# Changing an antibody Fv against a Bacillus taeanensis DUF2187 protein

The target is a DUF2187 domain-containing protein from Bacillus taeanensis.

Target sequence: MSFFKKGIEGESLVEVNPRDIIETKDGLIGEVISVLNNTVVANISLTPNIEKLGIEHMNQVFHHKEFKVIKKSS

Starting Fv, with VH and VL each numbered sequentially: VH: EVQLQQSGAELVKPGASVKLSCTASGFDIRFYYIHWVKQRPEKGLEWIGRIYPLTGTTKYDPKFQDKATITADTSSNTAYLQLSSLTSEDTAVYYCAGGLLLALRYWGQGTTLTVSS VL: DIQMTQSPASLSASVGETVTITCRASGNIYGYLAWYQQKQGKSPQLLVYNTKNLADGVPSRFSGSGSGTQYSLKINSLQPEDFGSYYCQHVSSLPWTFGGGTKLEIK

A model of the two together, with the target as the first chain:
């Protein structure tokens, strides 16, 4: 069962699920770990050299406006 | 509508400090990195550093590490750049920019800082 | 630190021409390159991220290319609104650095 909620303004569902692969609007590649109200947590280790960007954890929080799903989980 | 609104122009004397502000509307800064960029006509664009307001974590270009302090107040959706021990080399336009880790997607209008005797 | 060498520093061209701006990185940046446009008196705006992906709202006459250390921005069929300055930026490691810029003047 997908974790999503209805609507950007409250009633429509945002279609993103755990294990989906996302691309951010600046080109990060991540695997969705959890889906929250208006955000996801995604692991961005699929992005080459990402550890060199000075981040503490590969799990990052993204607002739903900042990414698209590029590969659905099964 | 996404907007970054920066504080107004500053004229300051050498040796002073200044704190520039950058207020977001249309998005929550907790879910973005806020970057600061310096522009002088002869030097082009220089990345100063960034803050991740959700955690308060900062990263700086080493050239600016003793010059700049970046902070954020998530309750007011505002990021700040403090510059210390000002010299004429600090005269520039300073931009805040919002984005993630691979590009600067949203830009403020810039704040002109003039350091003059 | 990775340094970006951008060329040319200035360029004059006529409306309808095709121009190319180049950036060379001092080390491999793995395609983590963005391009920005700054029109006279305005803040920079993102044109291209990740070497070749156009930012939202950017006309298709802009295209980016490259790999490794060599990157280019091409503007086909130059329009009067394309006048301004262009900057590349690597984002493959900290610190981020910009190219020195290209001032594009319309003849």
């Amino acid at each position: 069962m997908s974790f999503f909620k209805k609507g950007i303004e409250g009633e429509s569902l945002v279609e993103v699920n755990p294990r989906d692969i996302i691309e951010t609007k600046d080109g990060l590649i991540g695997e969705v770990i959890s889906v929250l109200n208006n955000t996801v947590v995604a692991n961005i280790s699929l992005t080459p050299n990402i550890e060199k960007l000075g981040i503490e954890h590969m799990n990052q929080v993204f607002h739903h406006k900042e990414f698209k799903v590029i590969k659905k989980s099964s | 509508e996404v907007q970054l609104q920066q504080s107004g122009a500053e004229l300051v004397k050498p040796g002073a400090s200044v704190k520039l502000s950058c207020t977001a509307s249309g998005f929550d800064i907790r879910f973005y990195y806020i970057h600061w960029v310096k522009q002088r006509p002869e030097k082009g664009l220089e990345w100063i550093g960034r803050i991740y307001p959700l955690t308060g974590t900062t990263k700086y270009d080493p050239k600016f590490q003793d010059k700049a302090t970046i902070t954020a107040d998530t309750s007011s959706n505002t990021a700040y750049l403090q510059l210390s021990s000002l010299t004429s080399e600090d005269t520039a336009v300073y931009y805040c920019a919002g984005g993630l880790l691979l590009a600067l997607r949203y830009w403020g209008q810039g704040t002109t800082l003039t350091v003059s005797s | 630190d990775i340094q970006m060498t951008q060329s040319p520093a200035s360029l004059s061209a006529s409306v309808g021409e095709t121009v190319t701006i180049t950036c060379r990185a001092s080390g491999n940046i793995y395609g983590y390159l963005a391009w920005y446009q700054q029109k006279q008196g305005k803040s920079p705006q993102l044109l291209v991220y990740n070497t070749k992906n156009l930012a939202d709202g950017v006309p298709s006459r802009f295209s980016g290319s490259g790999s490794g250390t060599q990157y280019s921005l091409k503007i086909n069929s130059l329009q009067p609104e394309d006048f301004g300055s262009y900057y590349c930026q690597h984002v493959s490691s900290l610190p981020w650095t910009f190219g020195g810029g290209t001032k594009l003047e319309i003849k």

All structures and binding outcomes here are computer predictions, not measurements.

## Mutant 1

Carrying VH Tyr52 to Asp and VH Lys59 to Trp, the modelled complex appears far less stable than the starting Fv, our initial template. In CDR-H2, Tyr52 grazes target Gln60 and Val61 while Lys59 rests against target Gly54. Neither replacement holds a contact, and the hydrogen bonds from VH Tyr33 to target Gln60 and VH Arg50 to the target Leu53 backbone disappear.

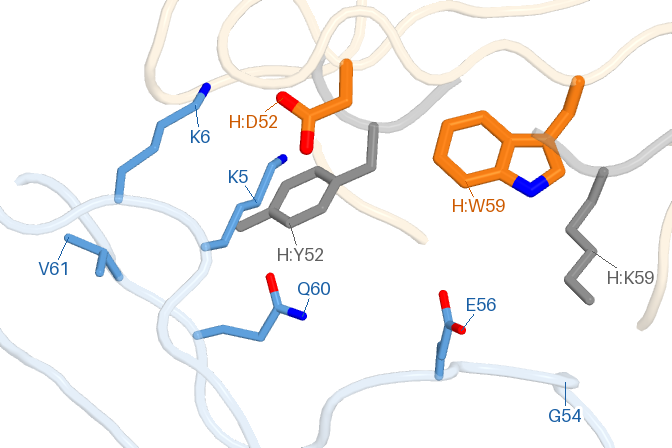
VH Tyr52 to Asp and Lys59 to Trp near target Gly54, Gln60 and Val61, with old side chains gray, new ones orange and target residues blue. In every panel, a dashed line is a polar contact in that particular model; the discussion ignores those that don't recur across predictions.

## Mutant 2

The variant with VH Leu100 to Ile and VL Ser92 to Arg is predicted to be strongly affinity-lowering. Leu100 in CDR-H3 nestles against target Thr24, Asp26 and Phe62, while Ser92 in CDR-L3 skims target Asn49, Lys52 and Leu53. The mutant has no reliable pose. Isoleucine's branching may fit poorly, or arginine may repel target Lys52.

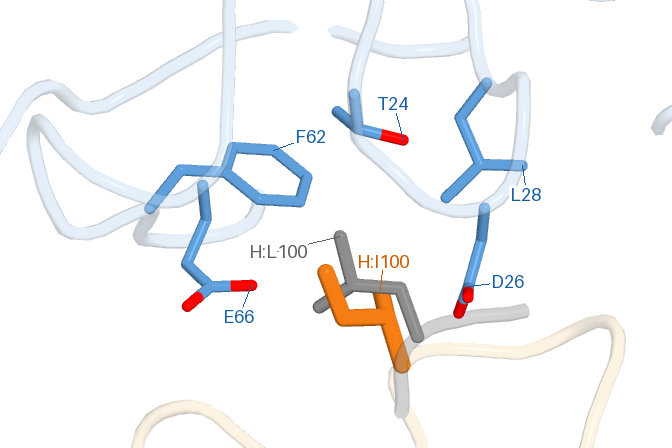
VH Leu100 to Ile beside target Thr24, Asp26 and Phe62.

## Mutant 3

When VH Lys59 to Gln and VH Arg105 to Tyr enter the template, predicted binding weakens. The new CDR-H3 tyrosine lies against target Lys25 and Asp26, avoiding arginine's like-charge proximity to that lysine but giving up its salt bridge with target Glu66. Gln59 loses the target Gly54 contact, so either change could be responsible.

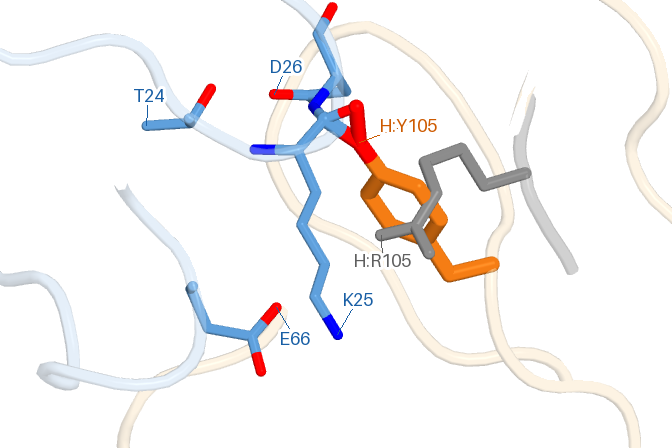
VH Arg105 to Tyr beside target Lys25, Asp26 and Glu66.

## Mutant 4

The short version for VH Leu101 to Val with VL Val91 to Gly: likely no change in predicted binding. VH Val101 keeps the backbone hydrogen bond to target Asp26 and contact with target Leu28 and Ile55, but trades target Leu53 for Gln60 and Phe62. VL position 91 only brushes target Leu53 either way. The pose shifts, with VH Tyr33 gaining hydrogen bonds to target Glu56 and VH Tyr32 losing its bond to target Glu66. The template stays.

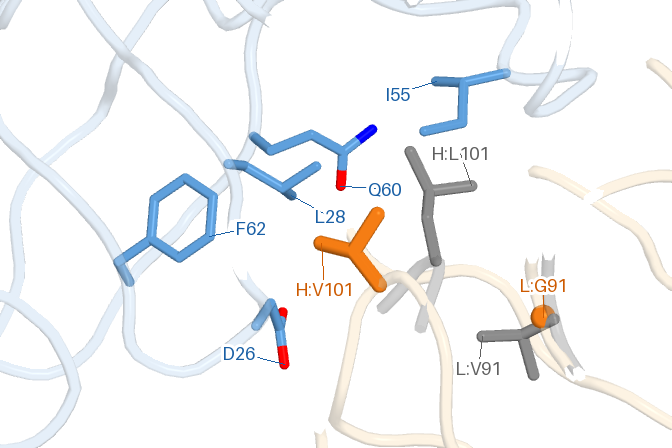
VH Leu101 to Val and VL Val91 to Gly, with the old binder overlaid on the new pose, near target Asp26, Leu28 and Phe62.

## Mutant 5

VH Leu102 to Ala with VL Ser93 to Pro is expected to weaken binding sharply. Leu102 covers target Asp26, Gly27, Leu28 and Leu53, whereas Ser93 hardly reaches target Lys52. No dependable pose emerges. Alanine probably sacrifices hydrophobic packing, though proline could also distort CDR-L3.

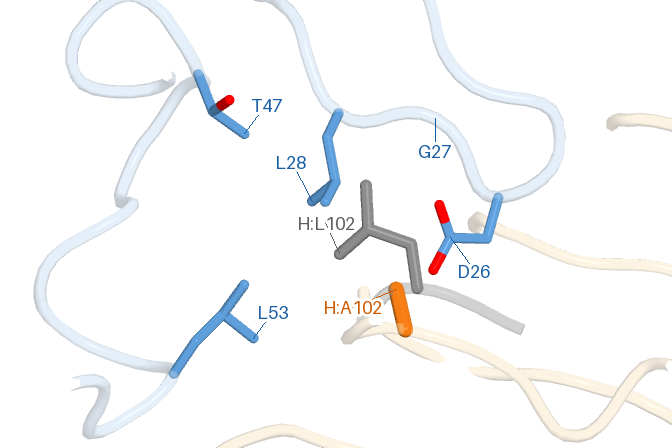
VH Leu102 to Ala beside target Asp26, Gly27, Leu28 and Leu53.

## Mutant 6

The model suggests that VH Leu101 to Gly leaves affinity higher than before. Glycine gives up packing against target Leu28, Leu53 and Ile55 but retains the backbone hydrogen bond to target Asp26. VH Tyr33 switches its hydrogen bond from target Gln60 to Glu56, and VH Tyr52 and Thr55 engage target His57. Removing the side chain may let neighbouring loops settle differently. This becomes the template.

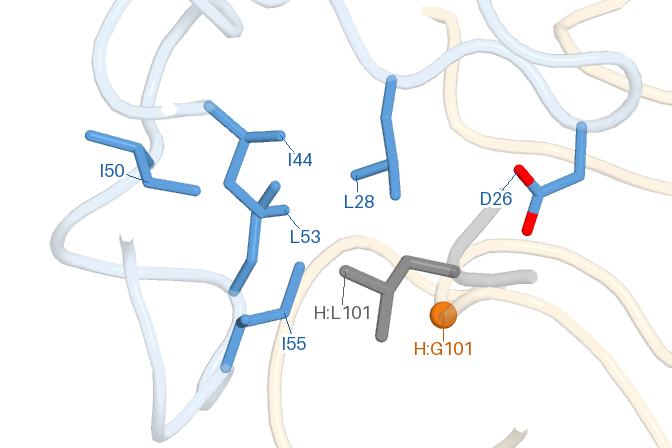
VH Leu101 to Gly beside target Asp26, Leu28, Leu53 and Ile55.

## Mutant 7

Carrying VH Arg105 to Glu and VL Tyr32 to Val, the modelled complex appears far less stable than the template. It has no trustworthy pose. Glutamate replaces the salt-bridge partner of target Glu66 with a like charge, and valine removes a CDR-L1 ring that touches target Pro48 and Leu53. Both are plausible causes.

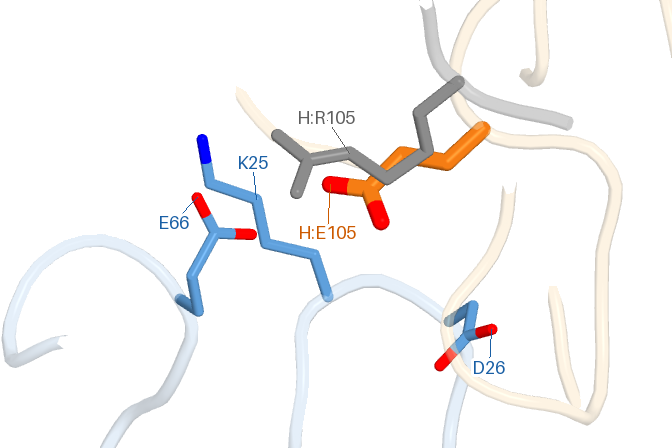
VH Arg105 to Glu beside target Lys25, Asp26 and Glu66.

## Mutant 8

VL Tyr32 to Ser alone is predicted to be strongly affinity-lowering. The tyrosine hydrogen-bonds to the target Pro48 backbone and lies against target Pro48 and Leu53. Without it, the Fv cannot be placed with confidence. Serine keeps a hydroxyl but, like valine, presumably lacks the necessary reach and flat surface.

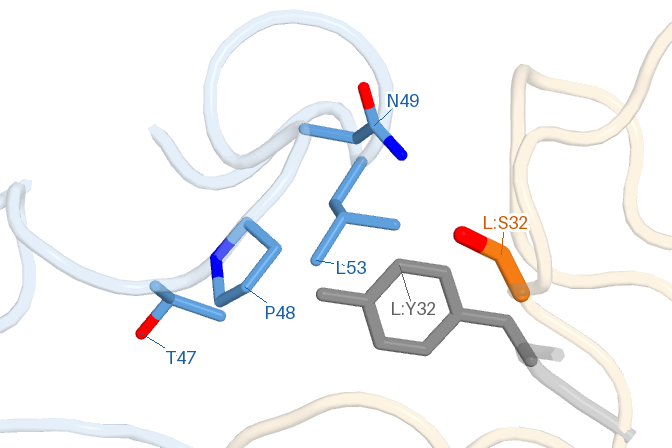
VL Tyr32 to Ser beside target Pro48, Asn49 and Leu53.

## Mutant 9

When VH Tyr32 to Arg is introduced, predicted binding is greatly weakened. This CDR-H1 tyrosine both leans on target Glu66 and hydrogen-bonds to it. Arginine makes a salt bridge there and bonds to the target Val61 backbone, but VH Phe31 leaves target Val61 and VH Thr55 loses its bond to target His57. The new charge pair apparently cannot repay the surrounding disruption.

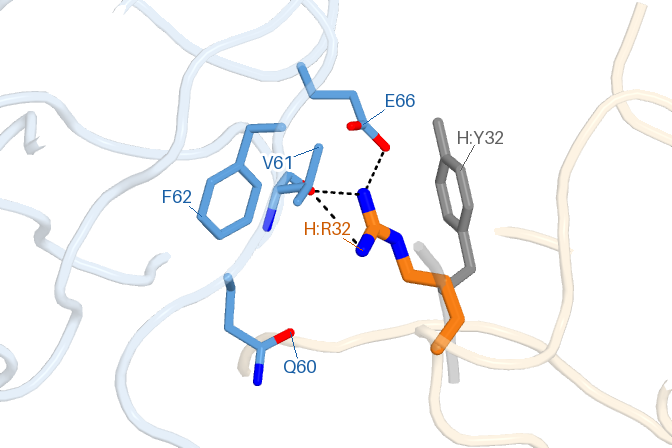
VH Tyr32 to Arg beside target Val61 and Glu66.

## Mutant 10

The short version for VH Thr55 to Ser with VL Ser92 to Thr: better predicted binding. In CDR-H2, Ser55 keeps the hydrogen bond to target His57 while shedding the packing. Thr92, with its extra methyl, now presses against target Leu53. Target Lys52 also gains contact with VL Tyr30 and a backbone-to-backbone hydrogen bond with VL Ser93. The new contacts lie on VL, but neither change is tested alone. Both join the template.

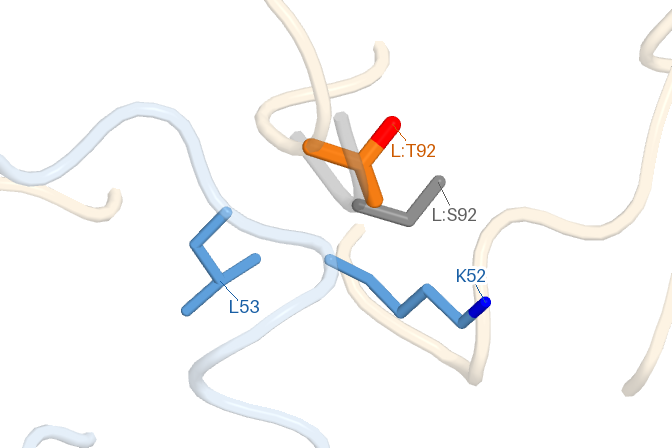
VL Ser92 to Thr beside target Lys52 and Leu53.

## Mutant 11

VL Tyr30 to Asp with VL Thr92 to Ser is expected to leave binding about as is. In CDR-L1, Asp30 exchanges packing against target Asn49 and Lys52 for a hydrogen bond to that asparagine. Ser92 only grazes target Leu53, and the VL Ser93 backbone bond is lost. New contacts, including VH Tyr106 against target Glu66, may compensate. Neither change is kept.

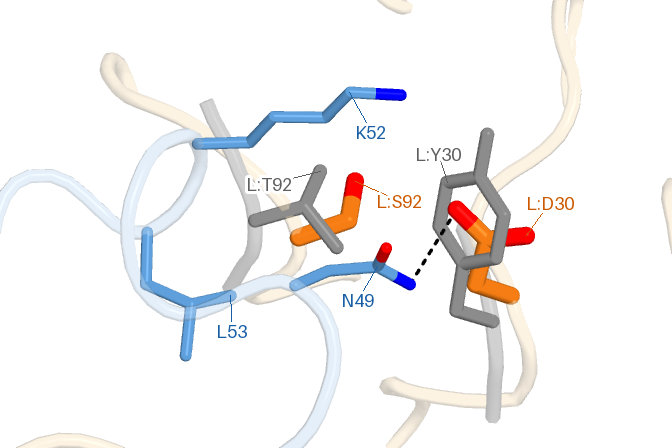
VL Tyr30 to Asp and Thr92 to Ser beside target Asn49, Lys52 and Leu53.

## Mutant 12

The model suggests that VH Tyr52 to Ile with VL Leu94 to Gln leaves affinity far lower. Ile52 loses the ring's packing against target His57 and Gln60, and Gln94 in CDR-L3 loses contact with target Gly54. Hydrogen bonds from VH Tyr33, Arg50 and Ser55 to the target loop spanning Gly54 to His57 also break.

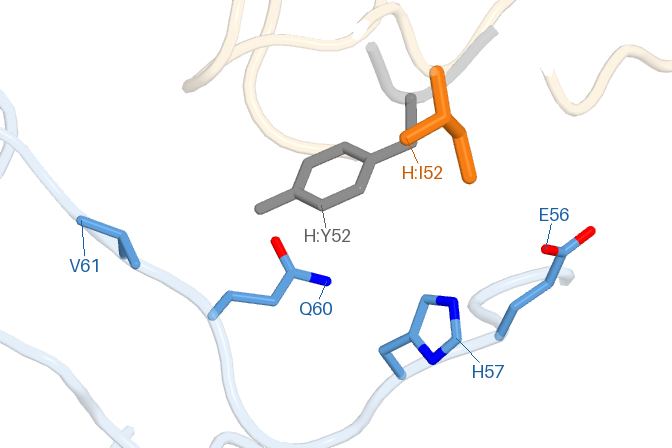
VH Tyr52 to Ile beside target Glu56, His57 and Gln60.

## Mutant 13

Carrying VH Leu100 to Arg and VL Tyr30 to Asp, the modelled complex appears far less stable than the template. Both form salt bridges, Arg100 with target Glu66 and Asp30 with target Lys52. However, packing against target Thr24 disappears, VH Arg105 loses its bridge to target Glu66, and VH Ala103 loses its backbone bond to target Asp26. Since Asp30 is tolerated in mutant 11, Arg100 is the likelier culprit, though it is not isolated.

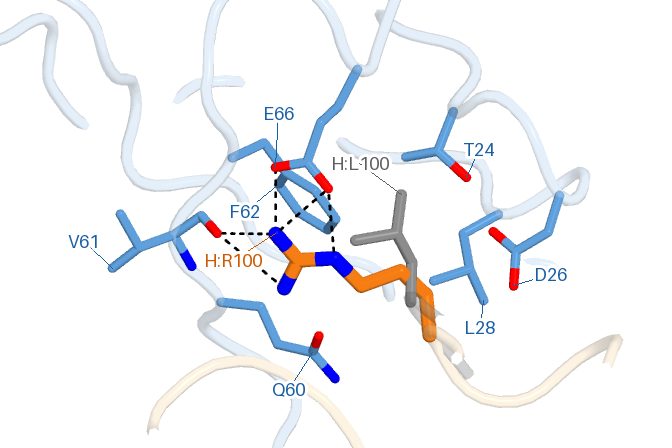
VH Leu100 to Arg beside target Thr24, Asp26, Phe62 and Glu66.

## Mutant 14

VH Tyr52 to Ile by itself is predicted to be strongly affinity-lowering. Isoleucine merely brushes target Glu56 and His57, and their respective hydrogen bonds with VH Tyr33 and Ser55 again vanish. This change could therefore account for mutant 12 without VL Gln94.

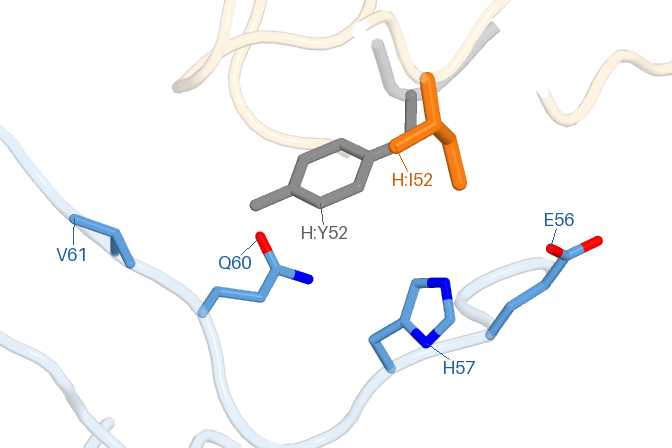
VH Tyr52 to Ile beside target Glu56, His57, Gln60 and Val61.

## Mutant 15

When VH Tyr52 to Gly and VL Ser93 to Tyr are introduced, predicted binding improves. Gly52 makes no lasting contact, but VH Leu54 now meets target His57, and the hydrogen bonds lost with isoleucine survive. Tyr93 lies against target Lys52 in place of serine's backbone bond. The VH Gly26 backbone bonds to target Lys65, while VL Thr92 and Leu94 release target Leu53 and Gly54.

Glycine may permit a CDR-H2 arrangement that isoleucine and aspartate do not, although its contribution cannot be separated from that of Tyr93. Both changes join the template.

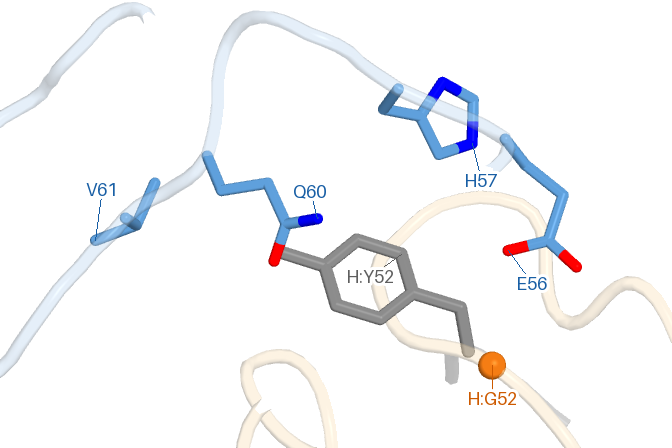
VH Tyr52 to Gly beside target Glu56, His57 and Gln60.

## Mutant 16

The short version for VL Asn50 to Ser: likely no change in predicted binding. Asn50 in CDR-L2 has no persistent contact, and serine only skims target Asp26 and Gly27. The bond from VH Gly26 to target Lys65 drops out at little apparent cost. The template stays.

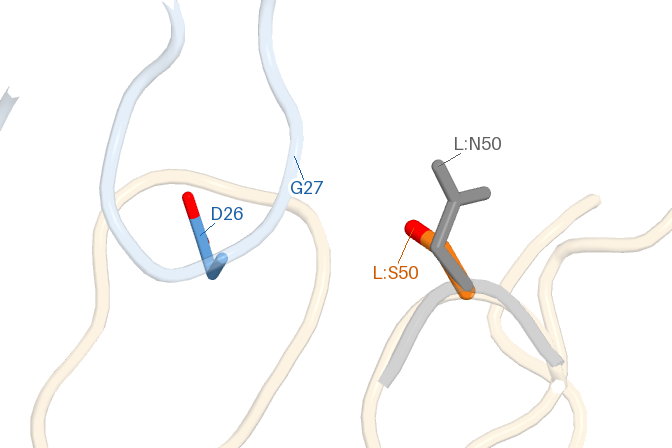
VL Asn50 to Ser beside target Asp26 and Gly27.

## The resulting Fv

The best design is mutant 15, predicted to bind far better than the start. It carries VH Tyr52 to Gly, Thr55 to Ser and Leu101 to Gly, plus VL Ser92 to Thr and Ser93 to Tyr.

Final sequence: VH: EVQLQQSGAELVKPGASVKLSCTASGFDIRFYYIHWVKQRPEKGLEWIGRIGPLSGTTKYDPKFQDKATITADTSSNTAYLQLSSLTSEDTAVYYCAGGLGLALRYWGQGTTLTVSS VL: DIQMTQSPASLSASVGETVTITCRASGNIYGYLAWYQQKQGKSPQLLVYNTKNLADGVPSRFSGSGSGTQYSLKINSLQPEDFGSYYCQHVTYLPWTFGGGTKLEIK

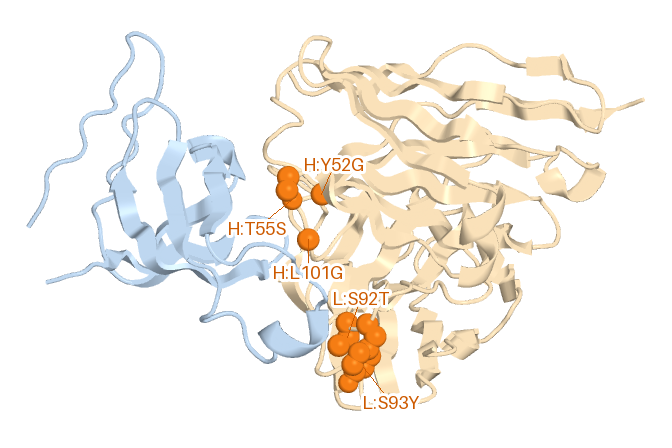
The final complex, with the target pale blue, the Fv pale orange and side chains that differ from the start as orange spheres.

## What this target wants

The predictions favor a CDR-H3 whose backbone, from VH Leu100 to Ala103, hydrogen-bonds to target Asp26. Leucines at VH 100 and 102 supply hydrophobic packing around target Phe62, Leu28 and Leu53, with glycine preferred between them. Target Glu66 is best served by tyrosines at VH 32 and 106 and arginine at VH 105.

Around that core, the models favor polar partners for target Glu56 and His57, namely VH Tyr33, Arg50 and Ser55, with tyrosine or glycine at VH 52. On VL, they favor Tyr32 against target Pro48, and the best design places Tyr30, Thr92 and Tyr93 against target Lys52.

The clearest changes to avoid are VH Tyr52 to Ile, VH Tyr32 to Arg and VL Tyr32 to Ser. Replacing VH Leu100, Leu102 or Arg105 also looks risky, though that evidence comes from paired changes. Check what a new salt bridge displaces, because both mutants that add an arginine at target Glu66 are predicted to bind much worse.